Designing a nanobody against a CheY-like receiver domain

How can a binder grip a protein surface where greasy side chains, acidic groups and exposed backbone lie side by side? Covering the greasy parts releases water, but any polar group covered with them needs a new partner. That is the problem posed by a helix and its neighbouring strand and loop on this target, a CheY chemotaxis protein or CheY-like receiver domain from Paracoccaceae.

Target sequence: MSTLNLAGRRIFVVEDEALLAWDICAQIEACGGVVIGPAMSLAAAHDALQENSDLDGSVLDIRLGKEMAYPLIEPLEHAGVPVVFASSESREGIPSRYAHIPLFRKPIDFRQVAKQLFTGR

Starting nanobody sequence: QVQLVESGGGLAQAGGSLRLSCAASGRTFIIGSVAWFRQPPGKEREFVAAGLRNGDLTYYADSVKGRFTISRDNAKNTVYLQMNSLKPEDTAVYYCAASERRFAMEESGFDYWGQGTQVTVSS

Modelled complex:
């Protein structure tokens, strides 16, 4: 089976549940990626964006406790950073202005996410 | 190299508590995460708990969640496993392990291992 190699790509992870955060971050590191985060709240995610440049991709949970991750999208897109959603929510709940962002249902396999983030770019 | 030494094992009654210690020495600055594994009698070694070196994120096996707590003494390069509400099925040899990665999870991701400490929980 082929093995994904992220070659040091910097992947921003926003996820507020410890199990899920650890799991996706472990998958990224096992494939040679660099985890930025995980940011476990919207506030932490904003801080991480201010402190880190040259992100190669991002994986956002839509719901972060009481808050939604949507405010992160415009800064990421302005910086040219690919975005995917990782969520238990269906696409029907996502505002139409974000319909262009791929959605992956939890639990996620980062190999599938990486194909979306990097293949076809 | 990193050396890990566990201590604090022993005999406990069901419902009791024990605290395991894992003292790290050597090139400890290279450690990204620490974990506890255990090997019950006649079974394969299994994951118990893990934490980042800085303590920001911890993760537990379902069988111990709410009963066990991983923690760290920043000054002593020591990681602890506080084990409360012990059950006979917690009987095992407990191993401290360390990885240079922040988010290692499976045994193959851990580069450094202690020799283990026996925990026996009687009914």
């Amino acid at each position: 089976m082929s093995t994904l190699n992220l070659a040091g790509r910097r992947i921003f992870v926003v996820e507020d549940e410890a199990l899920l955060a650890w799991d996706i971050c472990a998958q990224i590191e096992a494939c040679g990626g660099v985890v930025i985060g995980p940011a476990m709240s919207l506030a932490a995610a904003h801080d991480a964006l201010q402190e880190n440049s040259d992100l190669d991709g991002s994986v956002l949970d839509i719901r972060l406790g009481k808050e939604m991750a949507y405010p992160l999208i415009e800064p990421l897109e302005h910086a040219g950073v690919p975005v995917v959603f990782a969520s238990s929510e269906s696409r029907e709940g996502i505002p139409s202005r974000y319909a262009h962002i791929p959605l992956f249902r939890k639990p996620i396999d980062f190999r599938q996410v990486a194909k979306q983030l990097f293949t076809g770019r | 190299q990193v050396q890990l030494v566990e201590s604090g094992g022993g005999l406990a009654q069901a419902g009791g508590s024990l605290r395991l210690s894992c003292a790290a020495s050597g090139r400890t600055f290279i450690i990204g995460s620490v974990a506890w594994f255990r090997q019950p009698p006649g079974k394969e070694r299994e994951f118990v708990a893990a934490g980042l070196r800085n303590g920001d994120l911890t993760y537990y096996a379902d069988s111990v969640k709410g009963r066990f707590t991983i923690s760290r003494d920043n000054a002593k390069n020591t990681v602890y496993l506080q084990m409360n509400s012990l059950k006979p099925e917690d009987t095992a040899v407990y191993y401290c392990a360390a990885s240079e990665r922040r988010f290692a999870m499976e045994e193959s991701g851990f580069d450094y291992w202690g020799q283990g400490t026996q925990v026996t929980v009687s009914s």

All structures and outcomes here are computed predictions, untested by experiment. Residues are numbered sequentially along each chain, without an antibody numbering scheme.

At the start, binder residues S33 in CDR1, A50, L52, L57 and Y59 in CDR2, and F103, A104 and M105 in CDR3 gather around target W22. Binder R102 reaches target E29 and G37. Each trial edits the working design, meaning the best nanobody so far.

Q: In trial 1, what does F103I do in CDR3?

A: It is predicted to be severely damaging. The phenylalanine lies against target W22, C25, A26, E29, V35 and P38, and its backbone hydrogen-bonds to E29. With isoleucine, the model cannot place the nanobody reliably. A shorter, branched side chain probably cannot span helix, strand and loop as the ring does. F103 stays.

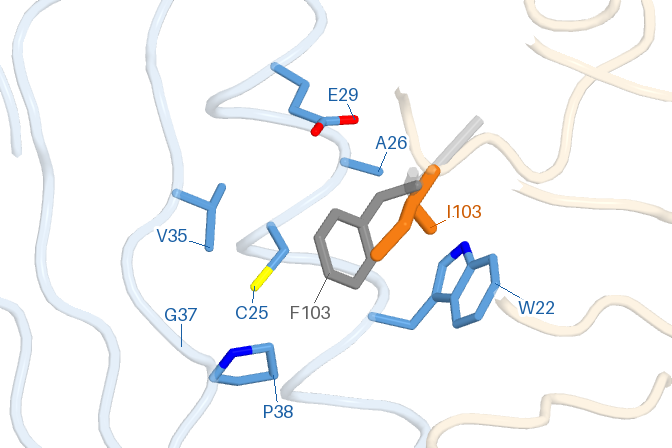
F103I is laid onto the earlier design's pose, with the old side chain gray, the new one orange and target residues, including W22, C25, V35 and P38, blue. In every panel, a dashed line is a polar contact in that particular model; the text goes by what most predictions agree on, which may be fewer bonds.

Q: How does L52F+R102K fare in trial 2?

A: The pair scores below the working design and is dropped. L52 in CDR2 touches target W22, while R102 in CDR3 hydrogen-bonds to the backbone of target G37 and, through its own backbone, to target E29. The variant has no dependable bound structure. Crowding by the new ring or lysine's shorter reach could be responsible, but the two cannot be separated.

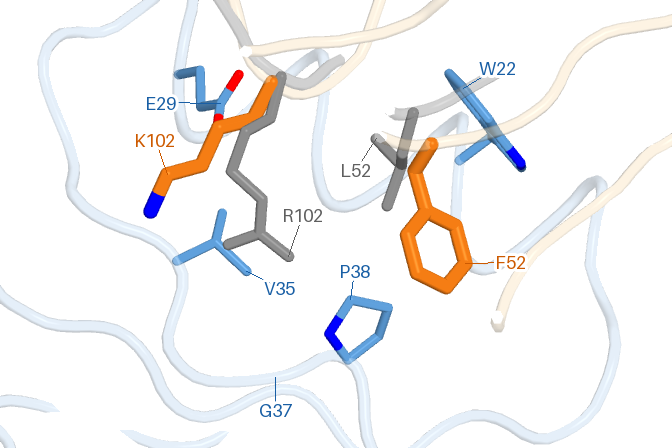
L52F+R102K is shown with target W22, E29, V35, G37 and P38.

Q: Trial 3 makes Y59W in CDR2. What follows?

A: Computed binding goes down, so Y59 is kept. The tyrosine rests on target L19 and W22, whereas tryptophan leaves the nanobody's placement uncertain. Both are aromatic, which suggests that ring size or shape matters here.

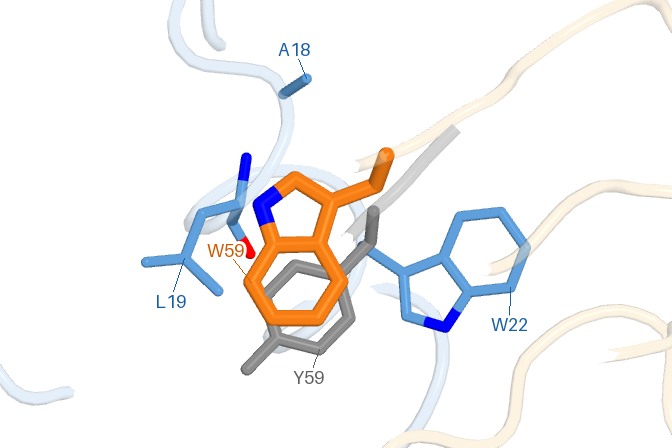
Y59W is shown with target A18, L19 and W22.

Q: What comes of R53W+M105K in trial 4?

A: It ranks far better, and both edits enter the working design. Position 53 in CDR2 has no consistent target contact before or after. In CDR3, M105 lies against target W22, while K105 forms a salt bridge with target D23 and touches target A26. Lysine can lay its hydrocarbon stem on a surface and still offer a positive tip to an acid. That is a plausible source of the gain, though this trial cannot divide the credit between the edits.

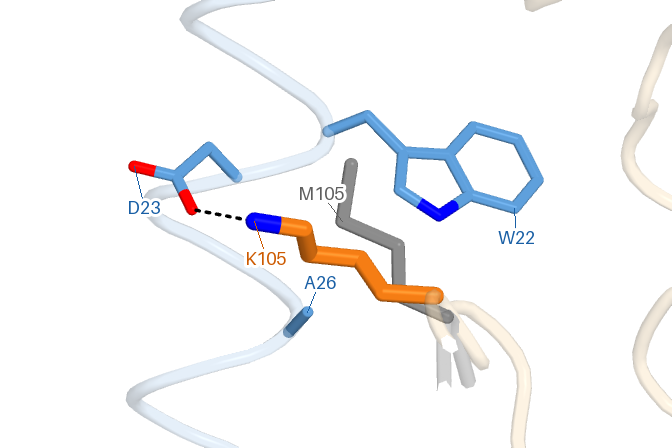
M105K is shown with target W22, D23 and A26.

Q: What is the effect of T58A, in CDR2, in trial 5?

A: The edit is predicted to be advantageous and is carried forward. Threonine and alanine both only graze target A18, and elsewhere binder F103 stops packing against target E29. These contacts do not explain the improvement.

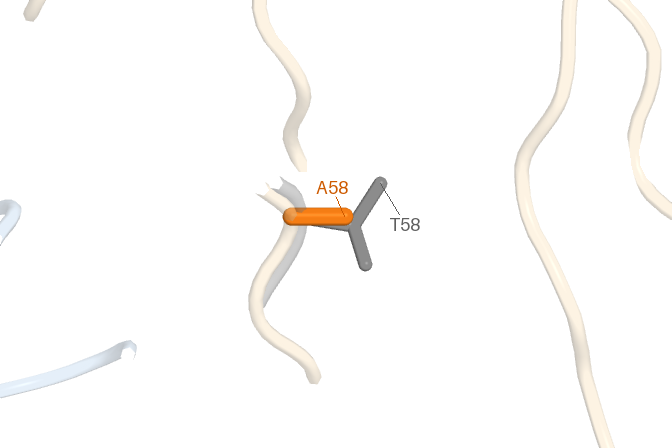
T58A is shown with no target residue near enough to draw.

Q: Trial 6 puts E106P into CDR3. How does it compare?

A: It scores above the working design and is adopted. Neither residue keeps up a contact with the target, so any effect is presumably indirect. Proline restricts the backbone and might steady the loop beside binder K105. Removing a negative charge might also suit an acidic site.

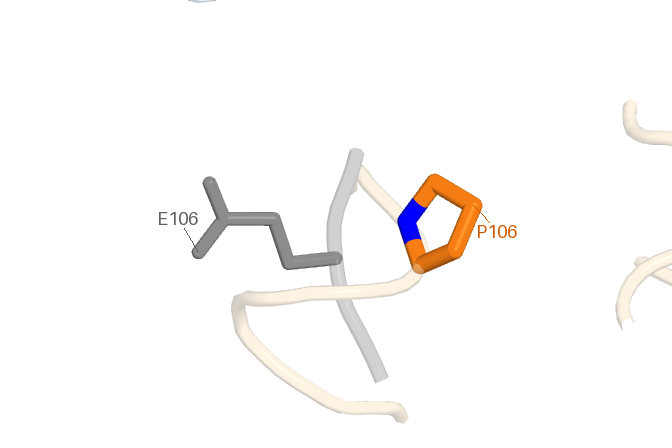
E106P is shown with no target residue within drawing distance.

Q: What happens with G51A+R102K in trial 7?

A: Computed binding falls sharply, and neither edit is kept. Position 51 in CDR2 only brushes target W22, as glycine or alanine. In the working design, binder R102 now hydrogen-bonds to the backbone of target V35 and G37. K102 loses those bonds, retaining the one from its own backbone to target E29, and binder L57 leaves target A21. Arginine's broad, flat tip may bridge backbone oxygens in a way lysine cannot, although the added methyl at 51 could also contribute to the loss.

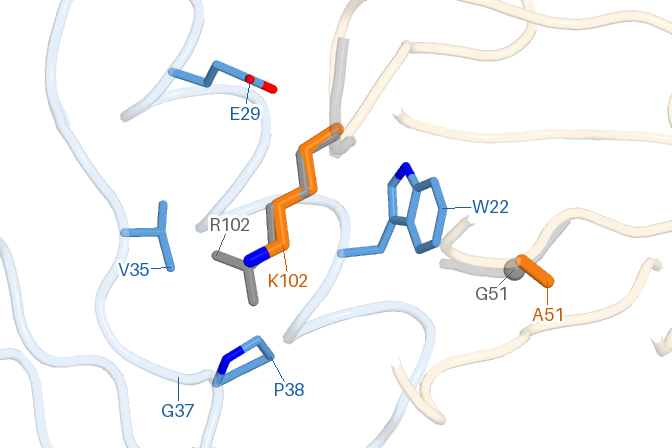
G51A+R102K is shown with target W22, E29, V35, G37 and P38.

Q: Where does R102W rank in trial 8?

A: It ranks worse, and R102 stays. Tryptophan preserves the bond from the binder's backbone to target E29, but those to the backbone of target V35 and G37 disappear. Because this edit comes alone, it is more direct evidence that the arginine side chain matters, probably through its hydrogen bonds.

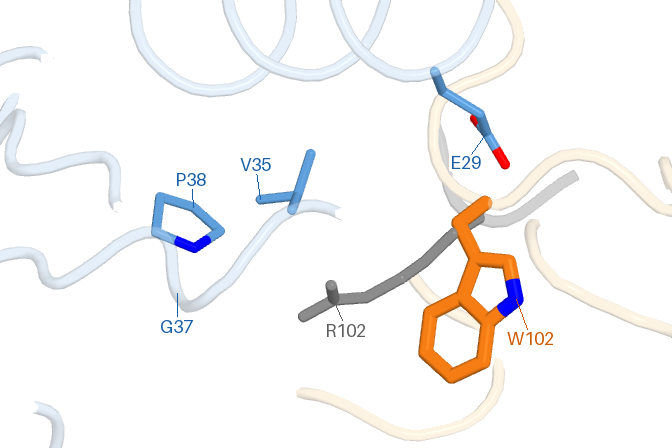
R102W is shown with target E29, V35, G37 and P38.

Q: Trial 9 adds a hydroxyl with F103Y. What is the result?

A: By the model, this variant is much less likely to bind, and it is set aside. Tyrosine still meets target W22, C25 and A26 and now packs against E29, but it loses target V35 and P38 and the backbone hydrogen bond to E29.

Its neighbours change too. Binder R102 gains a salt bridge with target E29 while losing its backbone bond to that residue and its bond to target V35, and binder L57 loses target P38. The hydroxyl seems to fit poorly in the nonpolar space that holds the ring, and a new salt bridge does not make up for the disturbance.

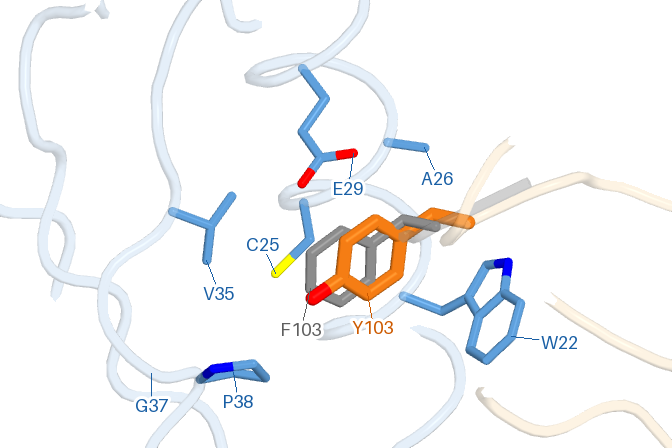
F103Y is shown among target residues including W22, C25, A26, E29, V35 and P38.

Q: How does F103V do in trial 10?

A: It scores far below the working design and is discarded. Phenylalanine reaches from target W22, C25 and A26 across to V35 and P38, while valine gives no trustworthy arrangement of the complex. As with isoleucine, being hydrophobic appears insufficient without the ring's size and flat shape.

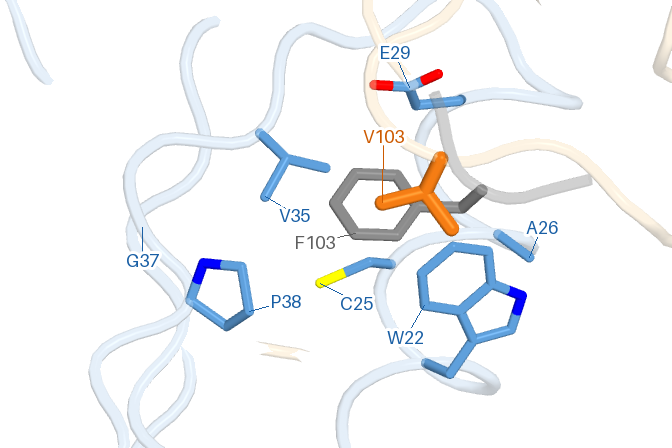
F103V is shown among target residues including W22, C25, A26, V35 and P38.

Q: In trial 11, what does R101Y change in CDR3?

A: The edit is predicted to be damaging, so R101 remains. Either side chain leans on target E29, though with tyrosine binder L57 loses touch with target A21. A positive charge near the glutamate may help even without a salt bridge, but the contacts do not settle this.

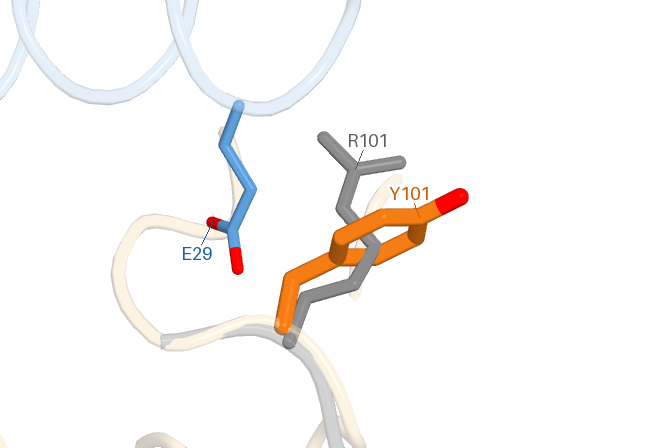
R101Y is shown with target E29.

Q: Trial 12 makes K105F. How does the design respond?

A: It ranks far worse, and the lysine is retained. Phenylalanine touches target A26 and Q27 but gives up the salt bridge with target D23. Binder F103 gains packing against target E29 and loses its backbone hydrogen bond to target W22, while binder L57 loses target A21. Extra packing is apparently a poor exchange for the charge pair.

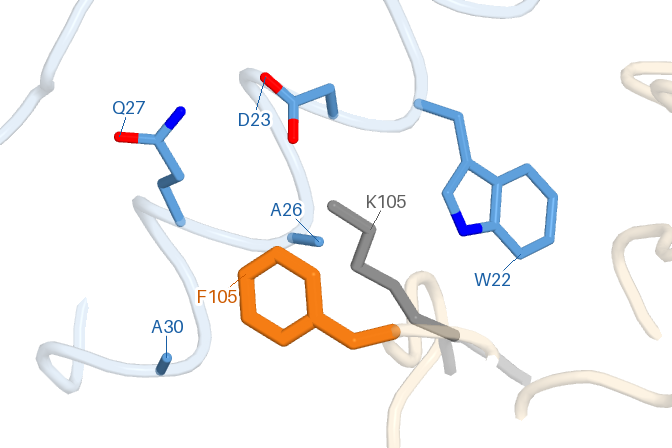
K105F is shown with target W22, D23, A26, Q27 and A30.

Q: What does A50L, in CDR2, bring in trial 13?

A: It is predicted to be tolerated, ranking about level with the working design, which keeps A50. Both side chains sit against target W22, so there seems to be room for leucine but no reward for it. Binder F103 loses its backbone hydrogen bond to W22 here too, suggesting that this loss need not be costly in itself.

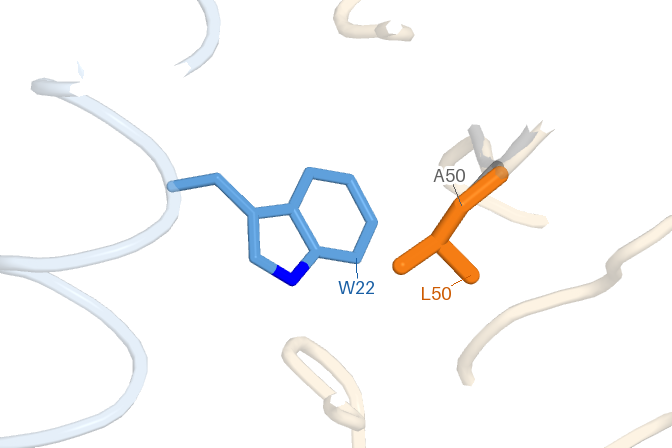
A50L is shown with target W22.

Q: How does K105I compare in trial 14?

A: Computed binding goes down, and K105 stays. Lysine pairs with target D23 and rests on target A26, whereas isoleucine has no charge to offer and scarcely reaches A26. The backbone bond from binder F103 to target W22 also goes. The position appears to favor a long, positive side chain.

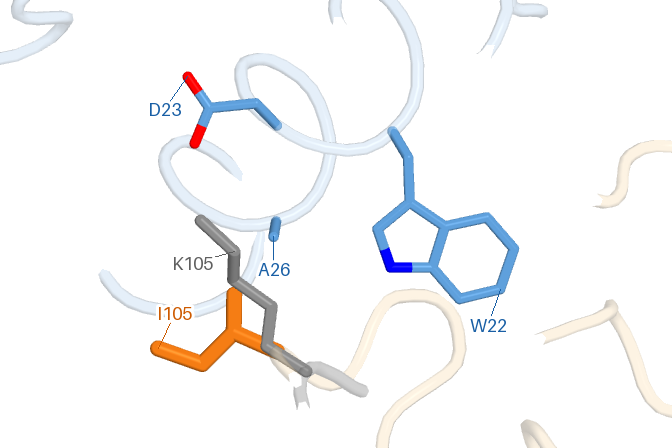
K105I is shown with target W22, D23 and A26.

Q: Trial 15 introduces F103N. What does the model make of it?

A: The variant is much less likely to bind, by the model, and is not kept. The ring's contacts with target W22, C25, A26, V35 and P38 give way to a complex too uncertain to interpret. Asparagine is small and polar, so it probably neither fills this greasy space nor finds partners to replace water there.

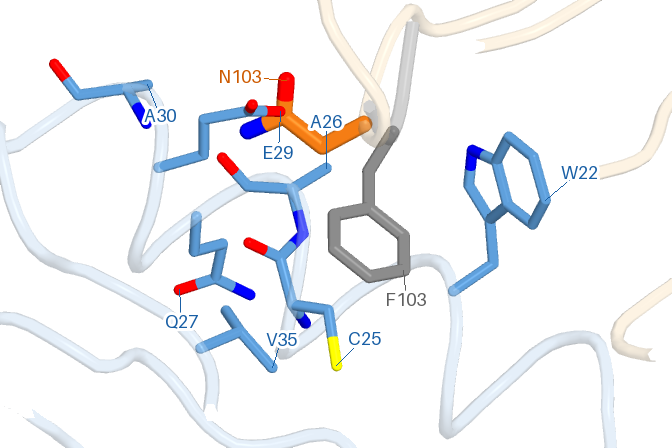
F103N is laid onto the earlier design's pose, with target residues including W22, C25, A26, E29 and V35.

Q: What is the outcome of S33D+G51L in trial 16?

A: The pair is predicted to be highly damaging and is dropped. S33 in CDR1 lies against target W22, and G51 in CDR2 just skims it. After the edits, no reliable binding position emerges. A charge beside the tryptophan ring could be unfavorable, or leucine could distort the nanobody where glycine fits. Neither edit is tested alone.

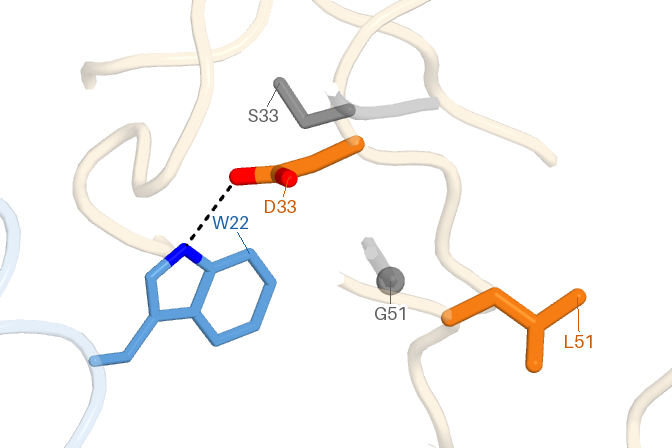
S33D+G51L is shown with target W22.

Q: In trial 17, K105M restores the starting residue. What happens?

A: It scores below the working design, which keeps K105. Methionine still touches target A26 but cannot form the salt bridge with target D23. As with K105F, binder F103 gains packing against target E29 and loses its backbone bond to target W22, and binder L57 loses target A21. Since binder W53 is present on both sides of this comparison, lysine has a predicted benefit of its own. Methionine is similar in length, which points to charge as the reason.

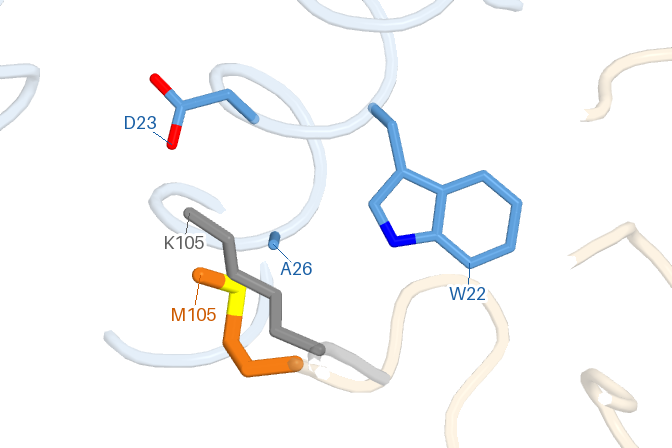
K105M is shown with target W22, D23 and A26.

The best design overall carries R53W+T58A+M105K+E106P. It ranks far better than the starting nanobody, and its interface is predicted with confidence.

Final nanobody sequence: QVQLVESGGGLAQAGGSLRLSCAASGRTFIIGSVAWFRQPPGKEREFVAAGLWNGDLAYYADSVKGRFTISRDNAKNTVYLQMNSLKPEDTAVYYCAASERRFAKPESGFDYWGQGTQVTVSS

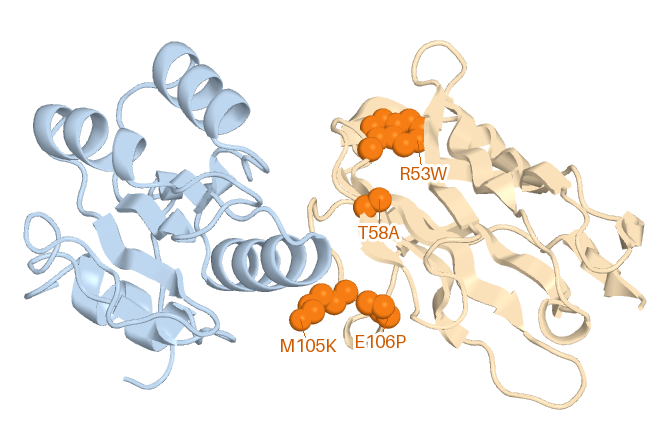
The whole final complex is shown with the target pale blue, the binder pale orange and side chains that differ from the start as orange spheres.

The predictions favor a binder that surrounds target W22 and meets the polar groups nearby, with CDR3 supplying much of the specific fit. Binder position 103 calls for phenylalanine, spanning the target helix and target V35 and P38. Position 102 favors arginine, which bonds to the backbone of target V35 and G37. Position 105 favors lysine, paired with target D23, and position 101 does better with arginine than tyrosine beside target E29.

Binder S33, A50, L52, L57 and Y59 complete the surface around target W22, with leucine also tolerated at 50. Alanine at 58 and proline at 106 are favored despite little or no target contact, while the separate value of binder W53 is unknown. The predictions argue against smaller or more polar side chains at 103, hydrophobic replacements at 105, and tryptophan at 59 or 102. They also suggest caution with an acid at 33, added bulk at 51 or 52 and lysine at 102, although those edits are seen only in pairs.